# Shaping a nanobody against a FeoA-like surface

The surface this nanobody covers has an acidic patch, a loop bearing leucine and methionine, and a helix with basic side chains. It belongs to a bacterial ferrous iron transporter FeoA-like domain-containing protein.

Target sequence: MEERISLTEMNANEFGKVVELIGGHGMVKSLENMGIRIGTEIRKVSQQLMGGPVIVSQGNTRVAIGYGMAKRIIIEVKK

Starting nanobody: QVQLQESGGGLVQAGGSLRLSCAASGRTYSLFSMGWFRQAPGTEREFVAAIYISTGRTYYADSVKGRFTISIDKAKNTVYLQMNSLKPEDTAVYYCAADELGSGRDYVDYWGQGTQVTVSS

In silico complex, binder last:
Amino acid sequence: MEERISLTEMNANEFGKVVELIGGHGMVKSLENMGIRIGTEIRKVSQQLMGGPVIVSQGNTRVAIGYGMAKRIIIEVKK
Amino acid sequence: QVQLQESGGGLVQAGGSLRLSCAASGRTYSLFSMGWFRQAPGTEREFVAAIYISTGRTYYADSVKGRFTISIDKAKNTVYLQMNSLKPEDTAVYYCAADELGSGRDYVDYWGQGTQVTVSS
Repeated sequence: MEERISLTEMNANEFGKVVELIGGHGMVKSLENMGIRIGTEIRKVSQQLMGGPVIVSQGNTRVAIGYGMAKRIIIEVKK
Repeated sequence: QVQLQESGGGLVQAGGSLRLSCAASGRTYSLFSMGWFRQAPGTEREFVAAIYISTGRTYYADSVKGRFTISIDKAKNTVYLQMNSLKPEDTAVYYCAADELGSGRDYVDYWGQGTQVTVSS
């Protein structure tokens, strides 16, 4: 039913929930300042390009996440 | 360190097909994704397709959707790009690209040397 993938692997308009952050305290803090933490529900706004920034929406707010950090955000999505 | 070697390029008539291969060697266990970019003379390198190694999820540039298929043989650490219904605008040098989860970088970690694809009308 559910699958765990990197944020970069989400398709455009796919919904998911943040379930893991693979990184140190600094990465976690940066994401929290953007409103992203374990449990946050997001929608992927645009199709991911290798090496390009990742745009997600959280409610009516759009957040841009660098590709390097986005790789390390693990999302639970429905298959 | 990882090295990437492309093969399979060549000259083909419009409407034809080619299959590109990219073999990865070195510390390949750390790879997160592999893919293809292309560059025609006088243009910027553009994204073509990518595959995420663990999940097998794939992504394509709009210009190649429905015509190109990316796949991976994990046992050989080799990624393939099946290119069907080729058009003259697909003419370019095709570069294999690879990227590690742990790099934290906002750009591709490894590039191949490139293989020429020429599509004649």

All structures here are predictions, and changes in binding are computed from them rather than measured. Numbering runs sequentially along each chain, not by an antibody scheme.

Initially, the binder's CDR2 loop gathers around target E9. Framework residues F37 and F47 lie against target M50, while CDR3 reaches across the stretch from target G66 to R72.

## Y to R at position 52, R to K at 57, L to I at 101

This candidate underperforms the starting design in silico by a wide margin. Originally, binder Y52 hydrogen-bonds to the backbone of target T8, R57 forms salt bridges with target E3 and E14, and L101 rests on target K71 and R72. The candidate has no reliable pose, so disruption of these contacts is only a plausible cause.

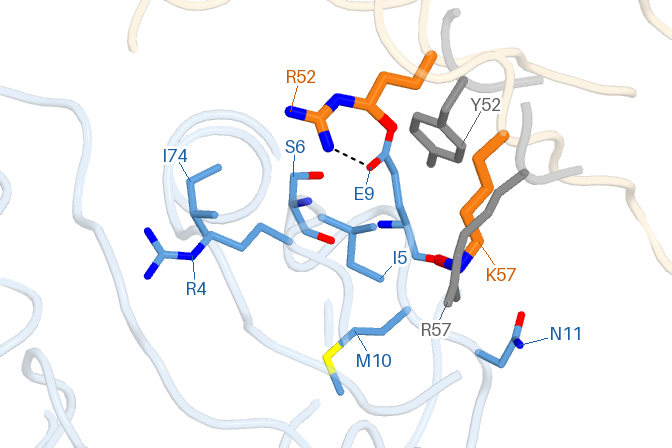
R to K at 57 and Y to R at 52, with old side chains gray, new ones orange and target residues, including I5 and E9, blue. Each close-up shows one of several predicted models, with close polar atoms joined by dashes; the text counts only contacts that most of the models share.

## Y to T at position 52, R to P at 57, E to I at 100

Together, these substitutions underperform heavily and leave the pose uncertain. Threonine lacks the ring that lies on target T8 and E9, and proline cannot replace arginine's salt bridges. Binder E100 bonds to target K71 through its backbone, so its side chain may matter less.

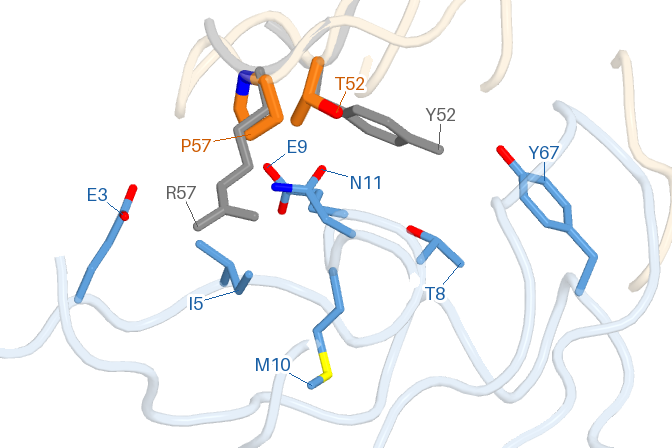
R to P at 57 and Y to T at 52, overlaid on the earlier pose near target E3, T8 and E9.

## D to L at position 106

Leucine at this CDR3 position underperforms in silico. Binder D106 sits against target G66 and hydrogen-bonds to the backbone of target Y67 and G68. No dependable pose emerges, but leucine's inability to form those bonds is a likely reason.

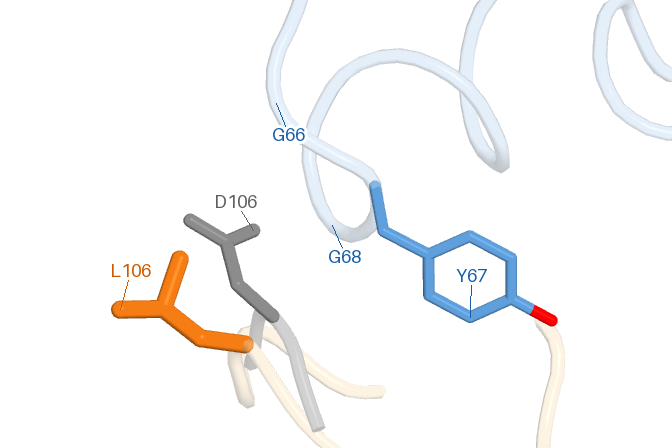
D to L at 106 beside target G66, Y67 and G68.

## S to M at position 33, Y to Q at 52, Y to H at 107

The candidate falls far below the starting design and cannot be placed with confidence. Binder S33 only grazes target M50 and Y67, as Y107 does target G51. Y52 has the most contact to lose, although no substitution can be blamed individually.

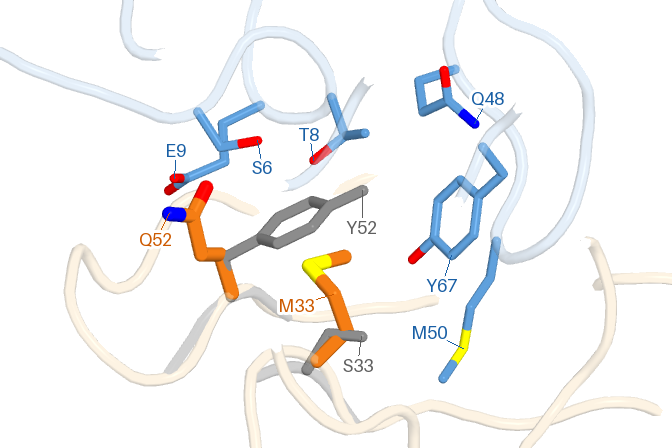
Y to Q at 52 and S to M at 33, overlaid on the earlier pose near target T8, E9 and M50.

## S to A at position 33, R to T at 57, Y to D at 59

This combination also underperforms greatly, with no settled pose. Binder R57 and Y59 both originally bond to the backbone of target E9. Removing a positive charge and adding a negative one probably suits the acidic patch poorly.

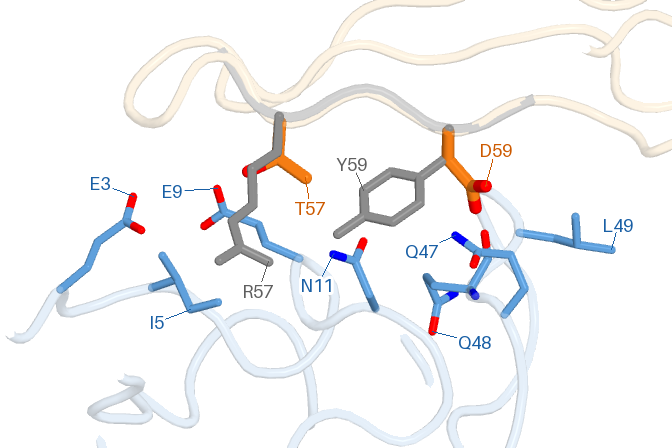
R to T at 57 and Y to D at 59, overlaid on the earlier pose near target E3, E9 and Q47.

## Y to L at position 59, D to S at 99, D to F at 109

A large computed loss follows these substitutions. Leucine lacks the hydroxyl that Y59 offers the backbone of target E9. CDR3 also gives up acids near target K71, which D99 bridges and D109 brushes. The new pose is unreliable, and the effects cannot be separated.

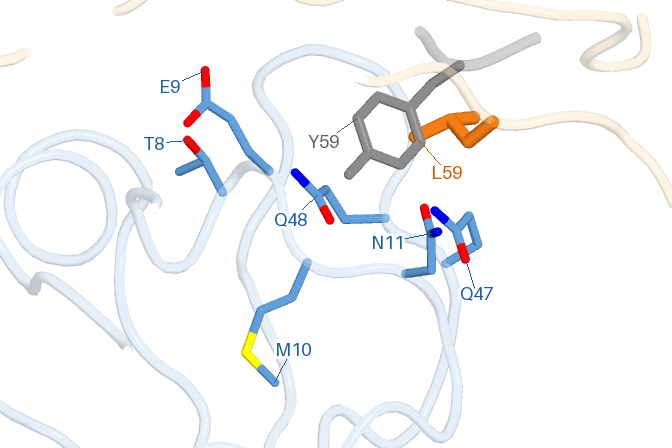
Y to L at 59 near target E9, N11 and Q47.

## Y to G at position 107

Glycine outperforms the starting tyrosine in silico and is carried forward. Binder Y107 scarcely meets target G51, and G107 only skims target M50, G51 and Y67. Neighbouring contacts disappear, including a backbone bond between binder R105 and target G68. The contacts do not explain the gain, though glycine may let CDR3 settle with less strain.

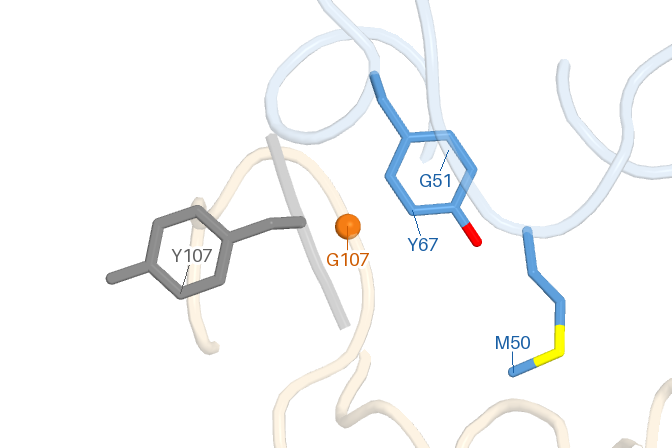
Y to G at 107 beside target M50, G51 and Y67.

## Y to H at position 52

This candidate underperforms the best design so far. Histidine keeps the bond to the backbone of target T8 and still lies against target T8 and E9, while packing on target M50 increases elsewhere. No lost contact explains the result, but tyrosine's larger ring may fit better.

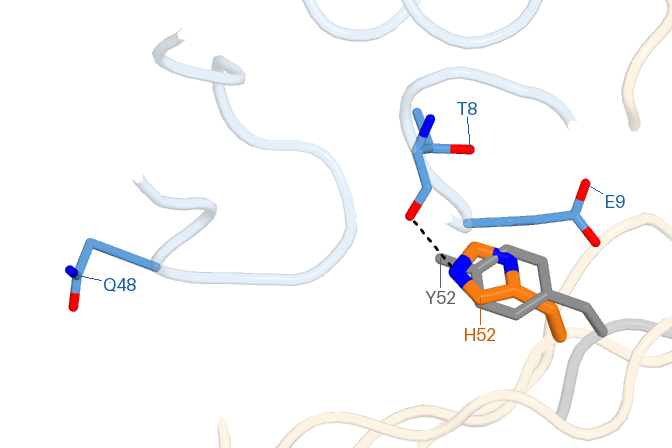
Y to H at 52 near target T8, E9 and Q48.

## T to Y at position 55, R to Y at 105, D to T at 106

These substitutions underperform severely, leaving no trustworthy pose. In the best design so far, binder T55 bonds to target E9, R105 lightly touches the basic helix, and D106 bonds to the backbone of target G52. Added bulk may interfere, and the result is consistent with the earlier cost of replacing D106.

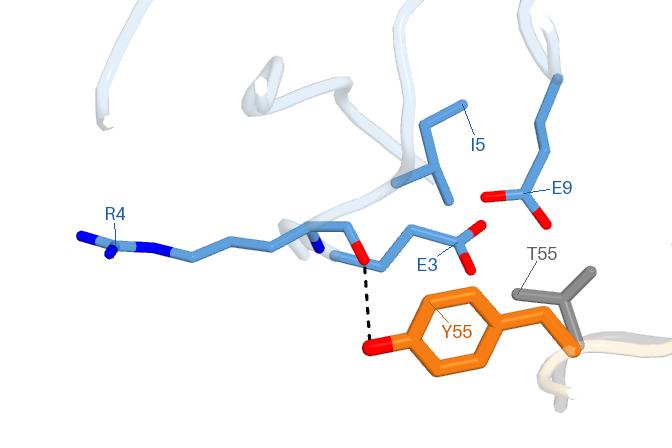
T to Y at 55 near target E3, I5 and E9.

## G to S at position 35

Serine here underperforms glycine in silico. Binder G35, in CDR1, lies just within reach of target M50, whereas S35 makes no lasting contact. Even a small side chain may disturb the space around the methionine.

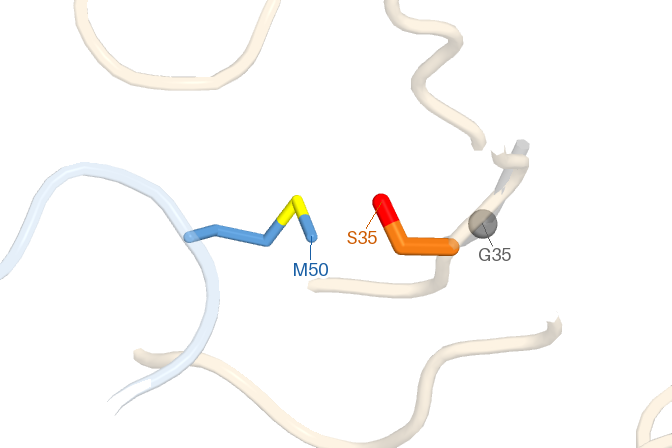
G to S at 35 near target M50.

## Y to K at position 59, D to E at 99, S to G at 103

The candidate roughly matches the best design so far and is not kept. Binder K59 trades tyrosine's bonds with target E9 and N11 for bonds to the backbone of target T8, M10 and Q48, but approaches the like charge of target K44. Binder E99 preserves the links to target Y67 and K71, while G103 loses serine's bond to that lysine. Gains and losses may cancel.

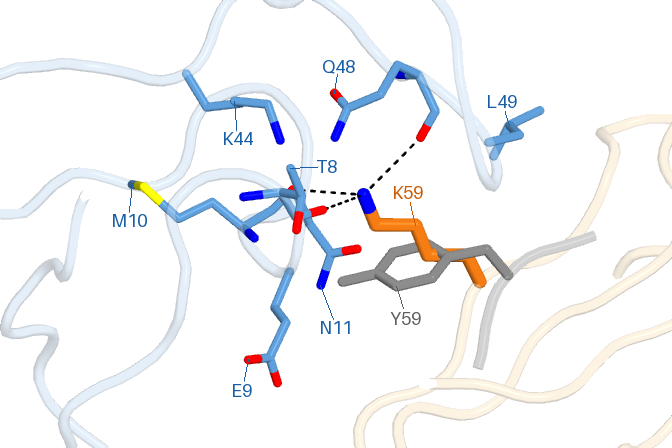
Y to K at 59 among target T8, M10, K44 and Q48.

## G to R at position 102

Arginine outperforms glycine in silico and joins G107 in the design. Binder G102 has no persistent contact, while R102 brushes target I22 and R72, and neighbouring L101 regains its packing against R72. Since the two arginines share a charge, the benefit may come from loop shape or packing.

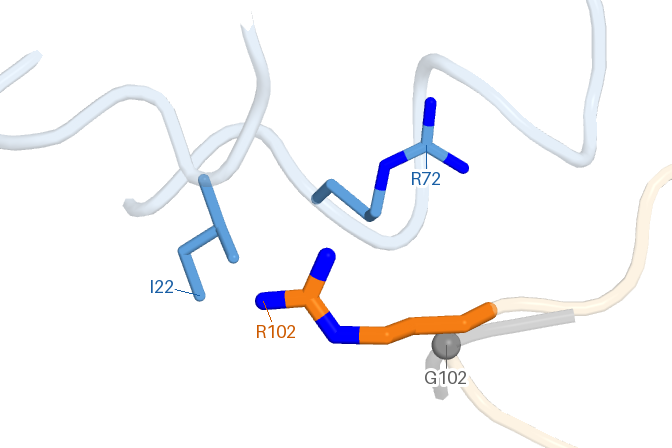
G to R at 102 near target I22 and R72.

## T to S at position 55

Performance is essentially unchanged, so threonine stays. Serine loses some packing against target E9 but keeps the hydrogen bond, suggesting that threonine's methyl group adds little.

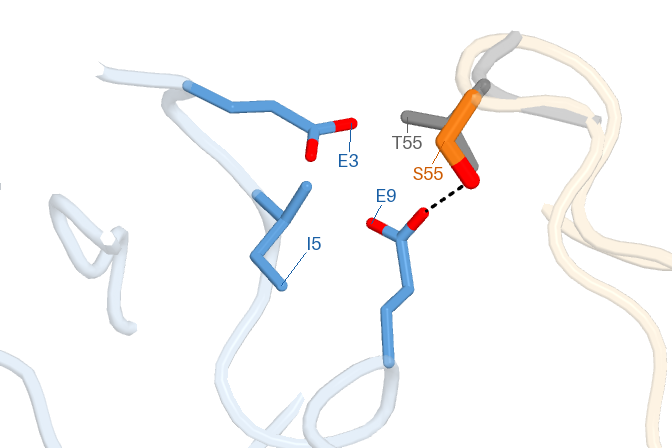
T to S at 55 near target E3, I5 and E9.

## D to V at position 99

Valine performs about as well as aspartate and is not adopted. It gives up a hydrogen bond to target Y67 and a salt bridge to target K71, resting against the lysine instead. New bonds from the backbone of binder S103 to target K71 and R72 may compensate.

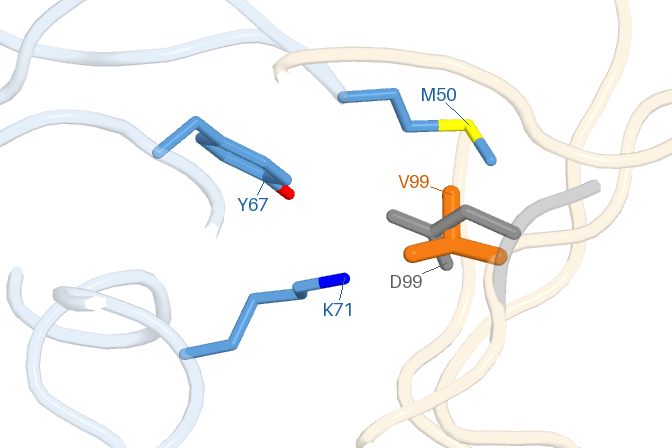
D to V at 99 near target M50, Y67 and K71.

## F to N at position 32, M to W at 34, G to W at 35

This CDR1 candidate underperforms by a large margin. Binder N32 loses phenylalanine's packing on target S6 and K71, and W34 loses methionine's faint contact with target M50. Binder W35 presses against target M50, G51 and Y67, but binder F37, F47 and A50 lose contacts with the hydrophobic loop. Tryptophan may displace that loop from its seat, though its effect is not isolated.

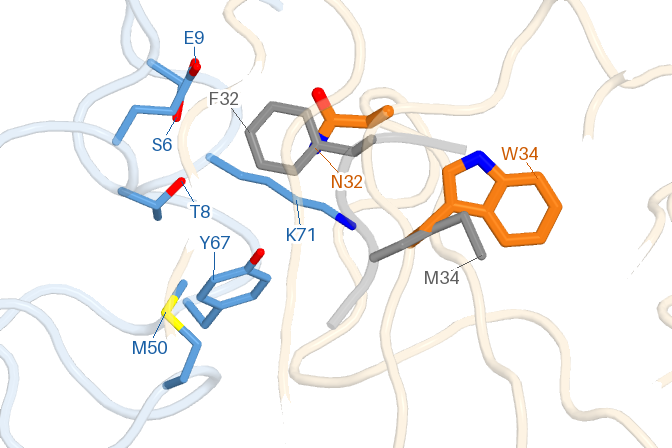
F to N at 32 and M to W at 34, with target S6, M50 and K71.

## S to G at position 30, F to L at 32, T to S at 55

This candidate outperforms the best design so far in silico, and all its substitutions are kept. Position 30 still makes no steady contact, L32 preserves the packing on target S6 and K71, and S55 keeps the bond to target E9. Binder D109 gains a salt bridge to target K71 and D99 packs against it, while L101 withdraws from the helix. Serine at 55 is neutral alone, which hints at a CDR1 contribution without proving one.

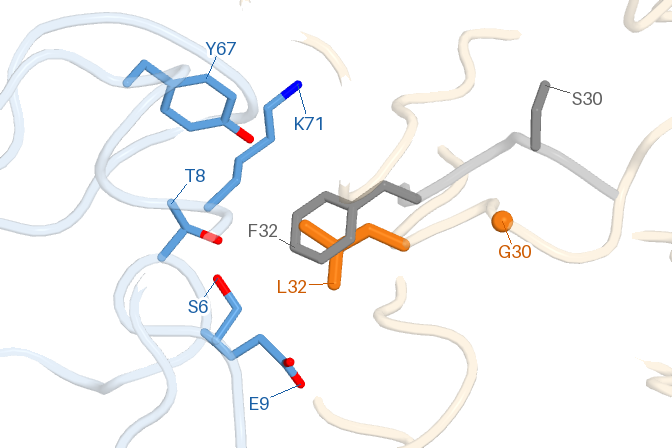
F to L at 32 and S to G at 30, with target S6, Y67 and K71.

## What the target wants

The best design overall carries G30, L32, S55, R102 and G107. It far outperforms the start in silico, and its interface is predicted with moderate confidence.

Final sequence: QVQLQESGGGLVQAGGSLRLSCAASGRTYGLLSMGWFRQAPGTEREFVAAIYISSGRTYYADSVKGRFTISIDKAKNTVYLQMNSLKPEDTAVYYCAADELRSGRDGVDYWGQGTQVTVSS

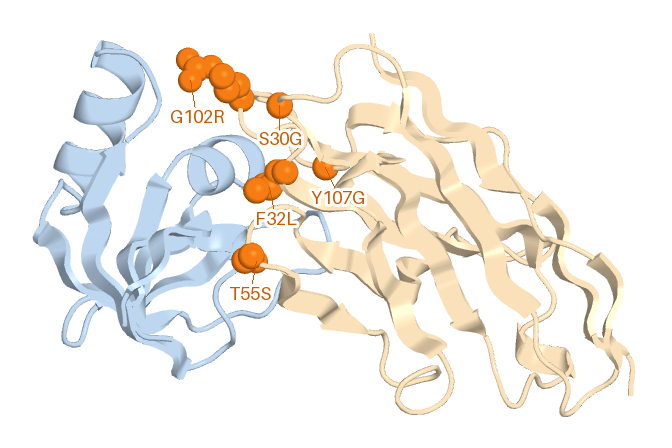
The whole final complex, with the target pale blue, the binder pale orange and side chains that differ from the start as orange spheres.

At the acidic patch, the predictions favor tyrosine at binder position 52, a small hydroxyl side chain at 55, arginine at 57 and a hydrogen-bond donor at 59. Support for the last two comes only from contacts and combined substitutions. Around target L49 and M50, they favor a hydrophobic seat formed by binder F37, F47, A50, A97 and V108, with glycine at 35.

Along the basic helix, they favor a hydrophobic residue at binder position 32 and aspartate at 106 to accept backbone hydrogen bonds. Binder D99 and D109 pair with target K71, though valine is tolerated at 99. Arginine at 102 and glycine at 107 improve predicted binding despite little direct contact. The changes to avoid are replacing Y52, removing the positive charge from CDR2, adding bulk at 35 and making 106 hydrophobic.